# Substitutions in an antibody Fv against an AlpA family regulator

The target is an AlpA family transcriptional regulator from Pseudomonadota: MQSQPVTLIRRVELQRRVGLSKSAIYDRLDPKSTRHDPSFPRPVSLGGGRAVGFLEHEVDAYIAALVEASRAAA

The starting binder is an antibody Fv: VH: QVQLQQSGPGLVKPSGTLSLTCAVSGASISSLLIWSWVRQSPGRGLEWIGGINHEGNAVYSPSLKSRVTMSVDQPKNQFSLHLTSVTAADTAVYYCARLGPFSSYWGQGTLVTVSS VL: DIQLTQSPSSLSVSVGDRVTITCRASQAISKYLAWYQQKPGKAPKLLLYAASYLQSGVPSRFSGSGSGTDFTLTISSLQPEDFATYYCQHTLGRGFFGGGTKVEIK

Folding the sequences together gives this model.
């Protein structure tokens, strides 16, 4: 059985790719926020410490879905 | 804990209008992706009906487009389905859903029977 | 619009069998295809997304492959809890589903 390789990116790179500030990202992740987005890529613990990463393929899929949703709605 | 809670009548007369509402908790209806309705006739496959974004812009399945409308109520964090001119062929379990690219969330399902 | 054609429509199989289900898209959809499992009386459950990535909690006996128009779901050794109906779905913007594949006990 073959698994797909995964790449993790850190919050700063996520900010660059989606064009959002640090606080905007946390608003989308926070289930109590008025801006909570259940489809936003969720952080993955990098172990031991408080470090988190984001799965690159989830970030890519989210951006693709935003583009498709924007073009279909127009 | 995203939850989608459906409401609406389970019995509709032929030629009437099927109306269902989905209340969203644990997430904002104002998120940018679309919110969907899906149905499944007894013993049949899943049929996507359509989807709507927070601004009220909708995309509908071509097979149902002439009879379906959807709406969004941002203050109540809800979205709704209306299907007109129903027949027995519209008898199905109806689901509201958030069909994301790597996650999905589904309502509990509502059996709607079209009968006299 | 994109149409998804699943085959076969049903399978009669035994526990331990290798199961292969295919899905063909009418237009290229890159890797943006999901697989769902549905048991009677339940909402569909997402198994795989982006053709090949397993959803959290899904057993490793499930795998997916494909890109463009031709996609495959494989169950390497069928378990009793895997008897269900499986659907492919295009996951960007519009939620079109394939016709489904019923996997039932032989």

Binder residues carry the prefix H: (heavy chain) or L: (light chain), and target residues carry none. Numbering is sequential along each chain. All structures and binding effects are computed, not measured, with a model's interface score deciding each comparison.

The site combines a loop spanning P31 to R42, an alanine-rich helical surface from H57 to A73, and the N-terminal segment around Q4. The heavy chain meets the loop, the light chain meets Q4, and both share the helical surface. Each mutant is made from and compared with the baseline, the best design so far.

## Mutant 1: H:N57R

H:N57, in CDR-H2, only grazes A73. Replacing it with arginine is predicted to be harmless but brings no gain, so the starting design remains the baseline.

The longer side chain rests against A73. Alanine offers no charged partner for arginine, which may be why the closer contact adds little.

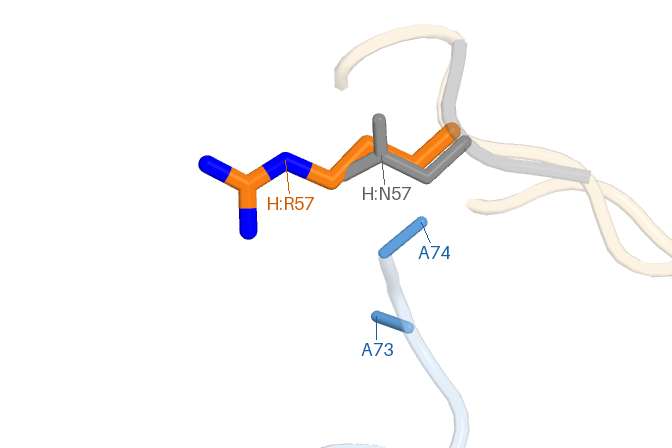
H:N57R beside A73 and A74, with the old side chain in gray, the new one in orange and target residues in blue. Dashes in these pictures mark polar contacts in a single prediction; the discussion ignores those that don't recur across predictions.

## Mutant 2: H:P101A and L:S30N

H:P101, in CDR-H3, lies against A61 and A65, while L:S30, in CDR-L1, has no consistent target contact. The double mutant is predicted to bind more weakly and is set aside.

Its placement on the target is uncertain. Losing proline's ring could both shrink the nonpolar contact and loosen CDR-H3, though the effects of the two substitutions cannot be separated.

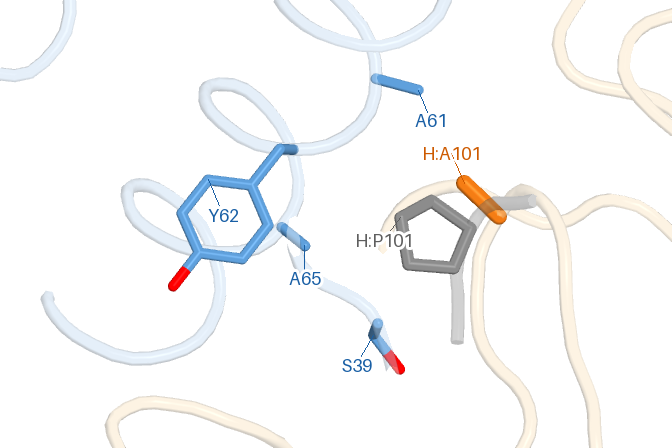
H:P101A with target residues S39, A61, Y62 and A65.

## Mutant 3: H:V59F and L:S52Y

Aromatic rings replace H:V59, which touches A72 from CDR-H2, and L:S52, which touches and hydrogen-bonds to Q4 from CDR-L2. By the score, the mutant is about level with the baseline, and neither substitution is kept.

H:F59 still meets A72, and L:Y52 leans on Q4 without the hydrogen bond. Both positions seem to have room for a ring, but neither ring finds a new partner.

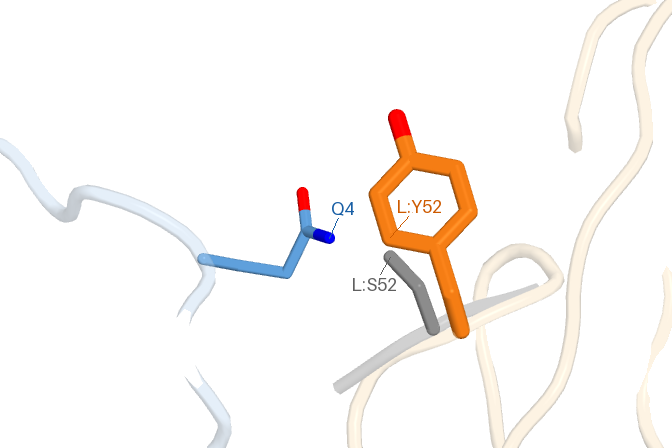
L:S52Y beside target residue Q4.

## Mutant 4: H:F102Y

H:F102, in CDR-H3, sits between loop residues S39, F40 and P41 and helical residues E58 and Y62. Adding a hydroxyl to its ring is expected to hurt, so phenylalanine stays.

No reliable binding geometry emerges. The space is plausibly too snug for the hydroxyl, or buries it without a hydrogen-bond partner.

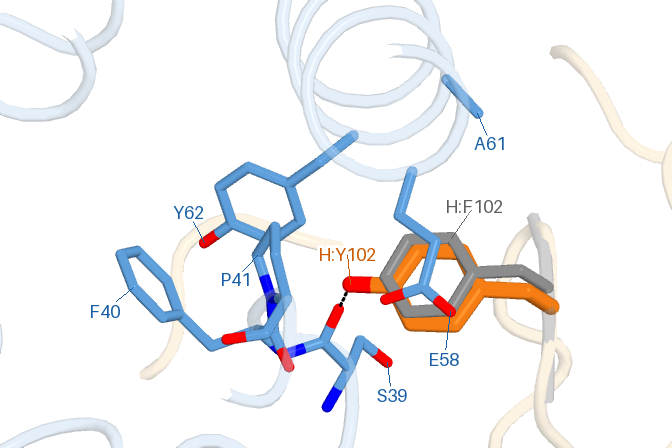
H:F102Y among S39, F40, P41, E58 and Y62.

## Mutant 5: H:F102P

Proline now replaces the same ring that bridges the target's loop and helix. This mutant is predicted to bind far more weakly and is discarded.

Its contacts cannot be assigned with confidence. Proline probably leaves much of the space unfilled and constrains the backbone as well, which would explain why it costs more than tyrosine.

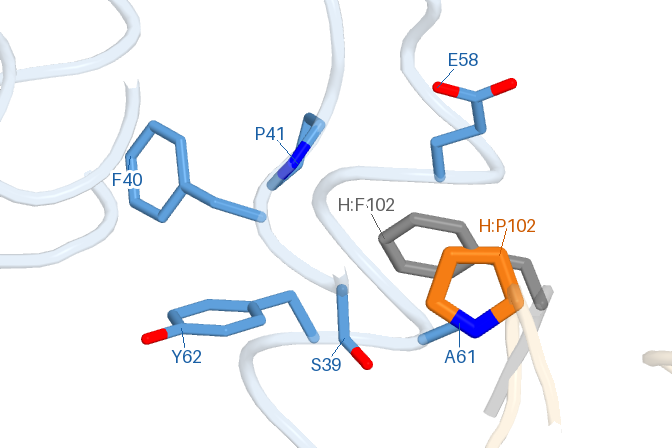
H:F102P among S39, F40, P41, E58 and Y62.

## Mutant 6: H:F102Y and L:S52Y

Tyrosines replace both H:F102, next to F40 and Y62, and L:S52, a hydrogen-bond partner of Q4. The combination is inferior by the score, leaving the baseline unchanged.

The modelled complex is again uncertain. Since H:F102Y alone gives a similar result, it is the likely cause, and L:S52Y offers no evident rescue.

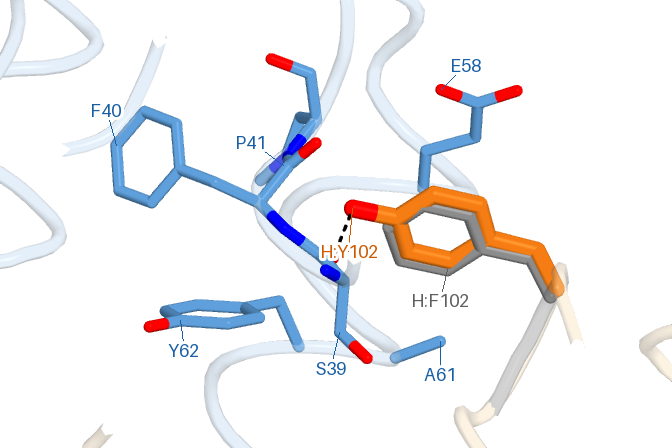
The H:F102Y substitution of this pair, with S39, F40, P41, E58 and Y62.

## Mutant 7: H:G26N and H:A27S

In CDR-H1, H:G26 hydrogen-bonds to H36 through its backbone, and H:A27 rests on P38. The double mutant is predicted to bind more tightly and becomes the baseline.

H:N26 only brushes P31 and H36. H:S27 now makes the hydrogen bond to H36 and fits against both H36 and P38, while neighbouring H:S28 gains contact with T34. Serine plausibly adds a polar group without crowding the loop, although neither substitution is tested alone.

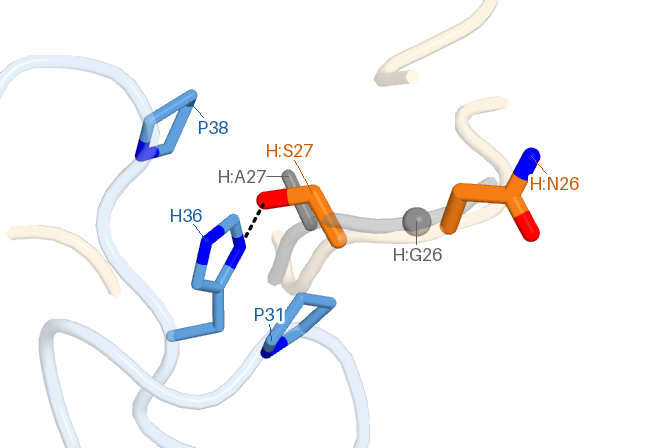
H:G26N and H:A27S with P31, H36 and P38.

## Mutant 8: H:S27N

Asparagine replaces the new serine that bonds to H36 and touches P38. The substitution is predicted to be harmful, and H:S27 is retained.

The model cannot place this mutant reliably. Asparagine can also form hydrogen bonds, so the likely difficulty is the size or geometry of its amide.

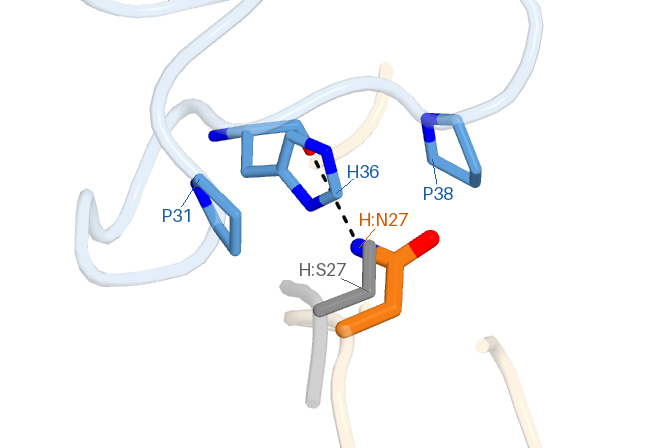
H:S27N near P31, H36 and P38.

## Mutant 9: H:L33T

H:L33, in CDR-H1, nestles against Y62, A65 and L66. Threonine here is expected to hurt greatly and is not carried forward.

There is no dependable structure to inspect. A shorter, polar side chain would probably cover this hydrophobic patch poorly and bring a hydroxyl into nonpolar surroundings.

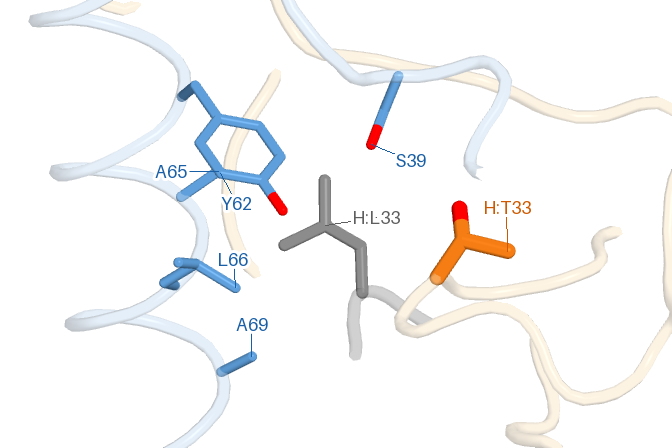
H:L33T with Y62, A65, L66 and A69.

## Mutant 10: H:S27H and H:G100T

H:S27 engages H36 and P38, whereas H:G100, in CDR-H3, just reaches S39. Enlarging both gives a mutant that is far inferior by the score, so the baseline stands.

The new contacts are unresolved. Histidine may crowd H36, as suggested for asparagine, and threonine may disfavor a backbone shape that glycine allows. Either or both could be responsible.

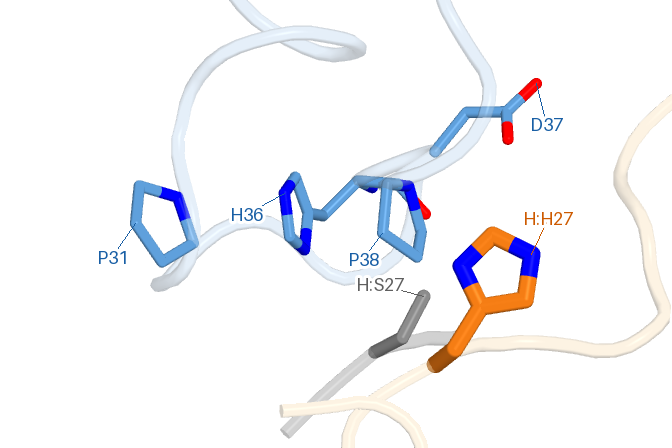
H:S27H near P31, H36, D37 and P38.

## Mutant 11: L:Y32N

The ring of L:Y32, in CDR-L1, covers A61 and A64. With asparagine in its place, the Fv is predicted to bind more weakly, and tyrosine is kept.

L:N32 only skims A64, and L:L92 loses contact with A65. A salt bridge appears between L:R94 and E68, but apparently does not make up for the lost cover over the alanines.

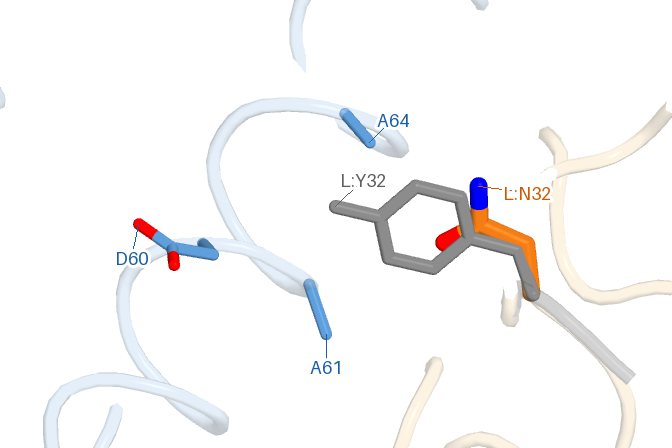
L:Y32N beside D60, A61 and A64.

## Mutant 12: H:S103F and L:L92R

H:S103, in CDR-H3, makes marginal contact with P38 and S39, and L:L92, in CDR-L3, lies along A64, A65 and E68. Together the substitutions are predicted to be very harmful, and both are dropped.

No trustworthy arrangement of the complex results. Phenylalanine may be too bulky beside the loop, and arginine may suit the alanines poorly despite the nearby E68. Their separate shares are unknown.

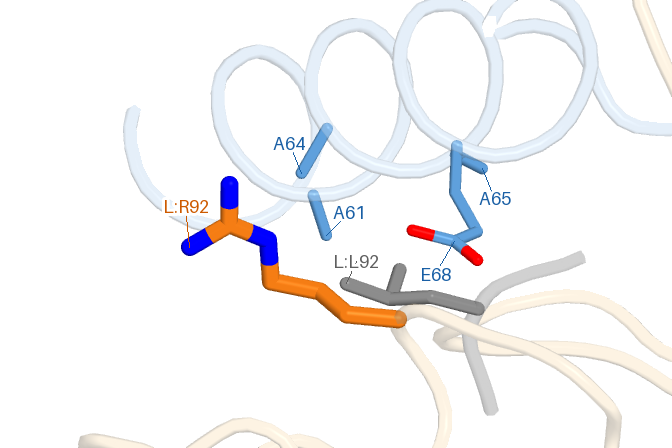
L:L92R with A61, A64, A65 and E68.

## Mutant 13: H:S28H

H:S28, in CDR-H1, touches T34 and hydrogen-bonds to its backbone. The histidine mutant is predicted to bind far more tightly and takes over as the baseline.

H:H28 bonds to the backbone of S33 instead and lies against both S33 and T34. Nearby, H:S30 gains contact with R35 and a hydrogen bond to the H36 backbone, while H:L32 trades L66 for S70. Histidine's longer reach appears to help CDR-H1 settle along more of the target loop.

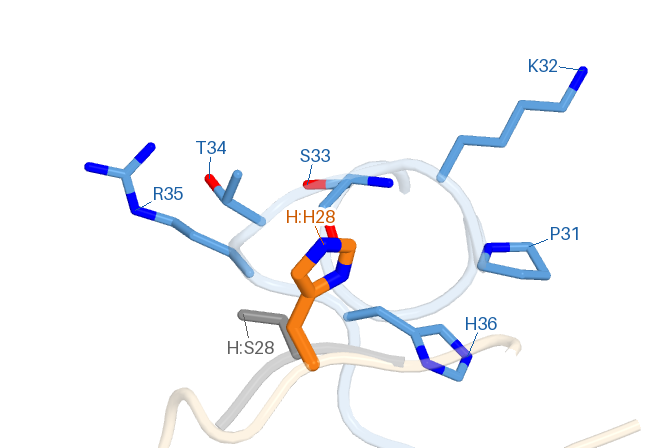
H:S28H alongside the target loop from P31 to H36.

## Mutant 14: H:W35M

In this baseline, H:W35 of CDR-H1 rests against P38. Methionine is far inferior by the score, so tryptophan remains.

The mutant's binding mode is uncertain. A flexible chain may be a poor substitute for a broad ring against proline, and tryptophan may also support the shape of the binder's own loops.

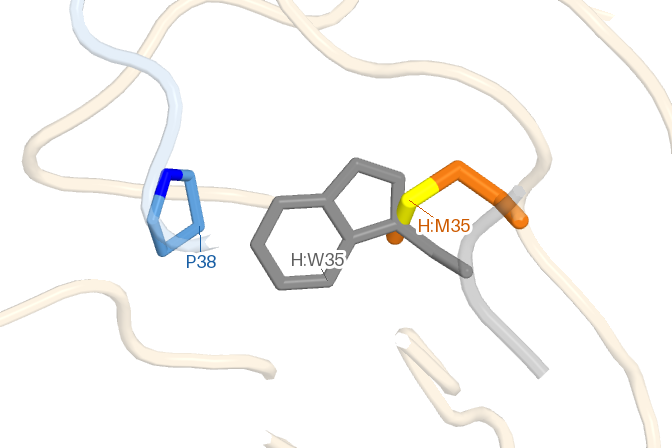
H:W35M beside target residue P38.

## Mutant 15: H:H28S and L:G93K

H:H28, which engages S33 and T34, reverts to serine, and lysine replaces L:G93, a CDR-L3 residue at the fringe of E68. The pair is expected to hurt severely and is not adopted.

H:S28 returns to the T34 backbone. H:S30 loses its contacts with R35 and H36 and H:L32 leaves S70, although H:S31 gains contact with D37. L:K93 scarcely reaches E68 and forms no salt bridge. Given mutant 13, the reversion could explain the whole loss, leaving lysine's own effect unclear.

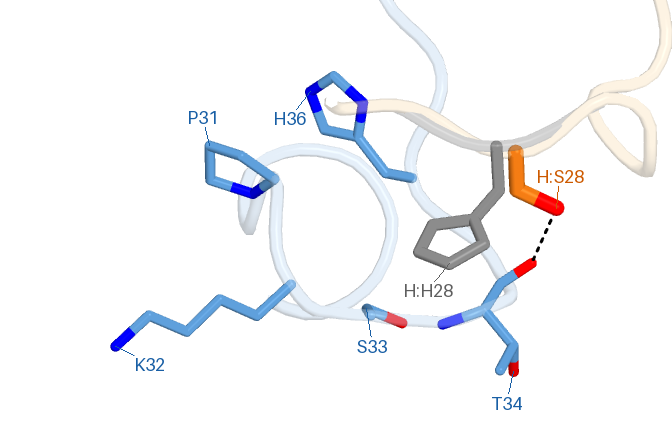
H:H28S with P31, K32, S33, T34 and H36.

## Mutant 16: H:I34F and L:Y53W

H:I34, in CDR-H1, has no stable target contact. L:Y53, in CDR-L2, hydrogen-bonds to Q4 and lies against Q4 and H57. The two substitutions together are predicted to be helpful, and both enter the baseline.

H:F34 reaches A69, A72 and A73, while L:W53 keeps tyrosine's contacts and adds V6. Elsewhere, H:S27 regains P38, H:V59 regains A72, and L:S52 adds a backbone hydrogen bond to Q4. H:L32 loses S70, and L:Y49 loses its hydrogen bond and packing with E68. Wider nonpolar coverage probably outweighs these losses, but neither ring can be credited alone.

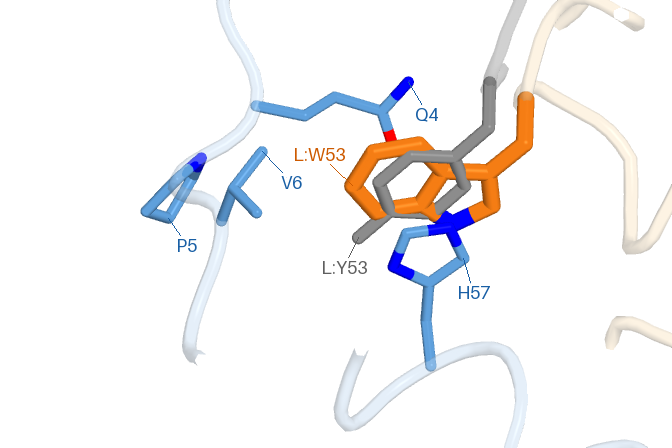
L:Y53W with Q4, P5, V6 and H57.

## The resulting design

Mutant 16 is the best design overall and is predicted to bind far more tightly than the start. It carries H:G26N, H:A27S, H:S28H, H:I34F and L:Y53W.

Its sequence is: VH: QVQLQQSGPGLVKPSGTLSLTCAVSNSHISSLLFWSWVRQSPGRGLEWIGGINHEGNAVYSPSLKSRVTMSVDQPKNQFSLHLTSVTAADTAVYYCARLGPFSSYWGQGTLVTVSS VL: DIQLTQSPSSLSVSVGDRVTITCRASQAISKYLAWYQQKPGKAPKLLLYAASWLQSGVPSRFSGSGSGTDFTLTISSLQPEDFATYYCQHTLGRGFFGGGTKVEIK

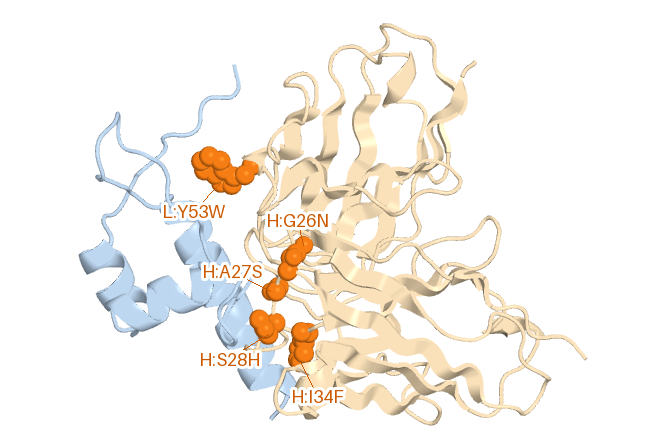
The whole final complex, with the target in pale blue, the binder in pale orange and side chains that differ from the start as orange spheres.

## What this target wants from a binder

Along the target loop, the predictions favor hydrogen-bonding side chains of suitable length: a small serine at H:27 beside H36, and histidine at H:28 reaching the S33 backbone. That histidine is the clearest gain from a single substitution. Farther along, they favor tryptophan at H:35 against P38 and phenylalanine at H:102 between loop and helix. H:R98 forms a salt bridge with D37 and a hydrogen bond to S39 in both the starting and final models, though no mutant tests it.

On the helical surface, the predictions favor nonpolar cover, most directly from leucine at H:33 and the tyrosine ring at L:32. H:P101, L:L92 and H:F34 fit the same pattern, as does L:W53 near V6 and H57, but the evidence for each comes only from paired substitutions.

The larger side chains tried at H:57, H:59 and L:52 bring no predicted gain. The changes to avoid, by these predictions, are enlarging H:S27, shortening H:H28, adding a hydroxyl to H:F102, and replacing the rings and leucines at the heart of the interface with smaller or more polar residues.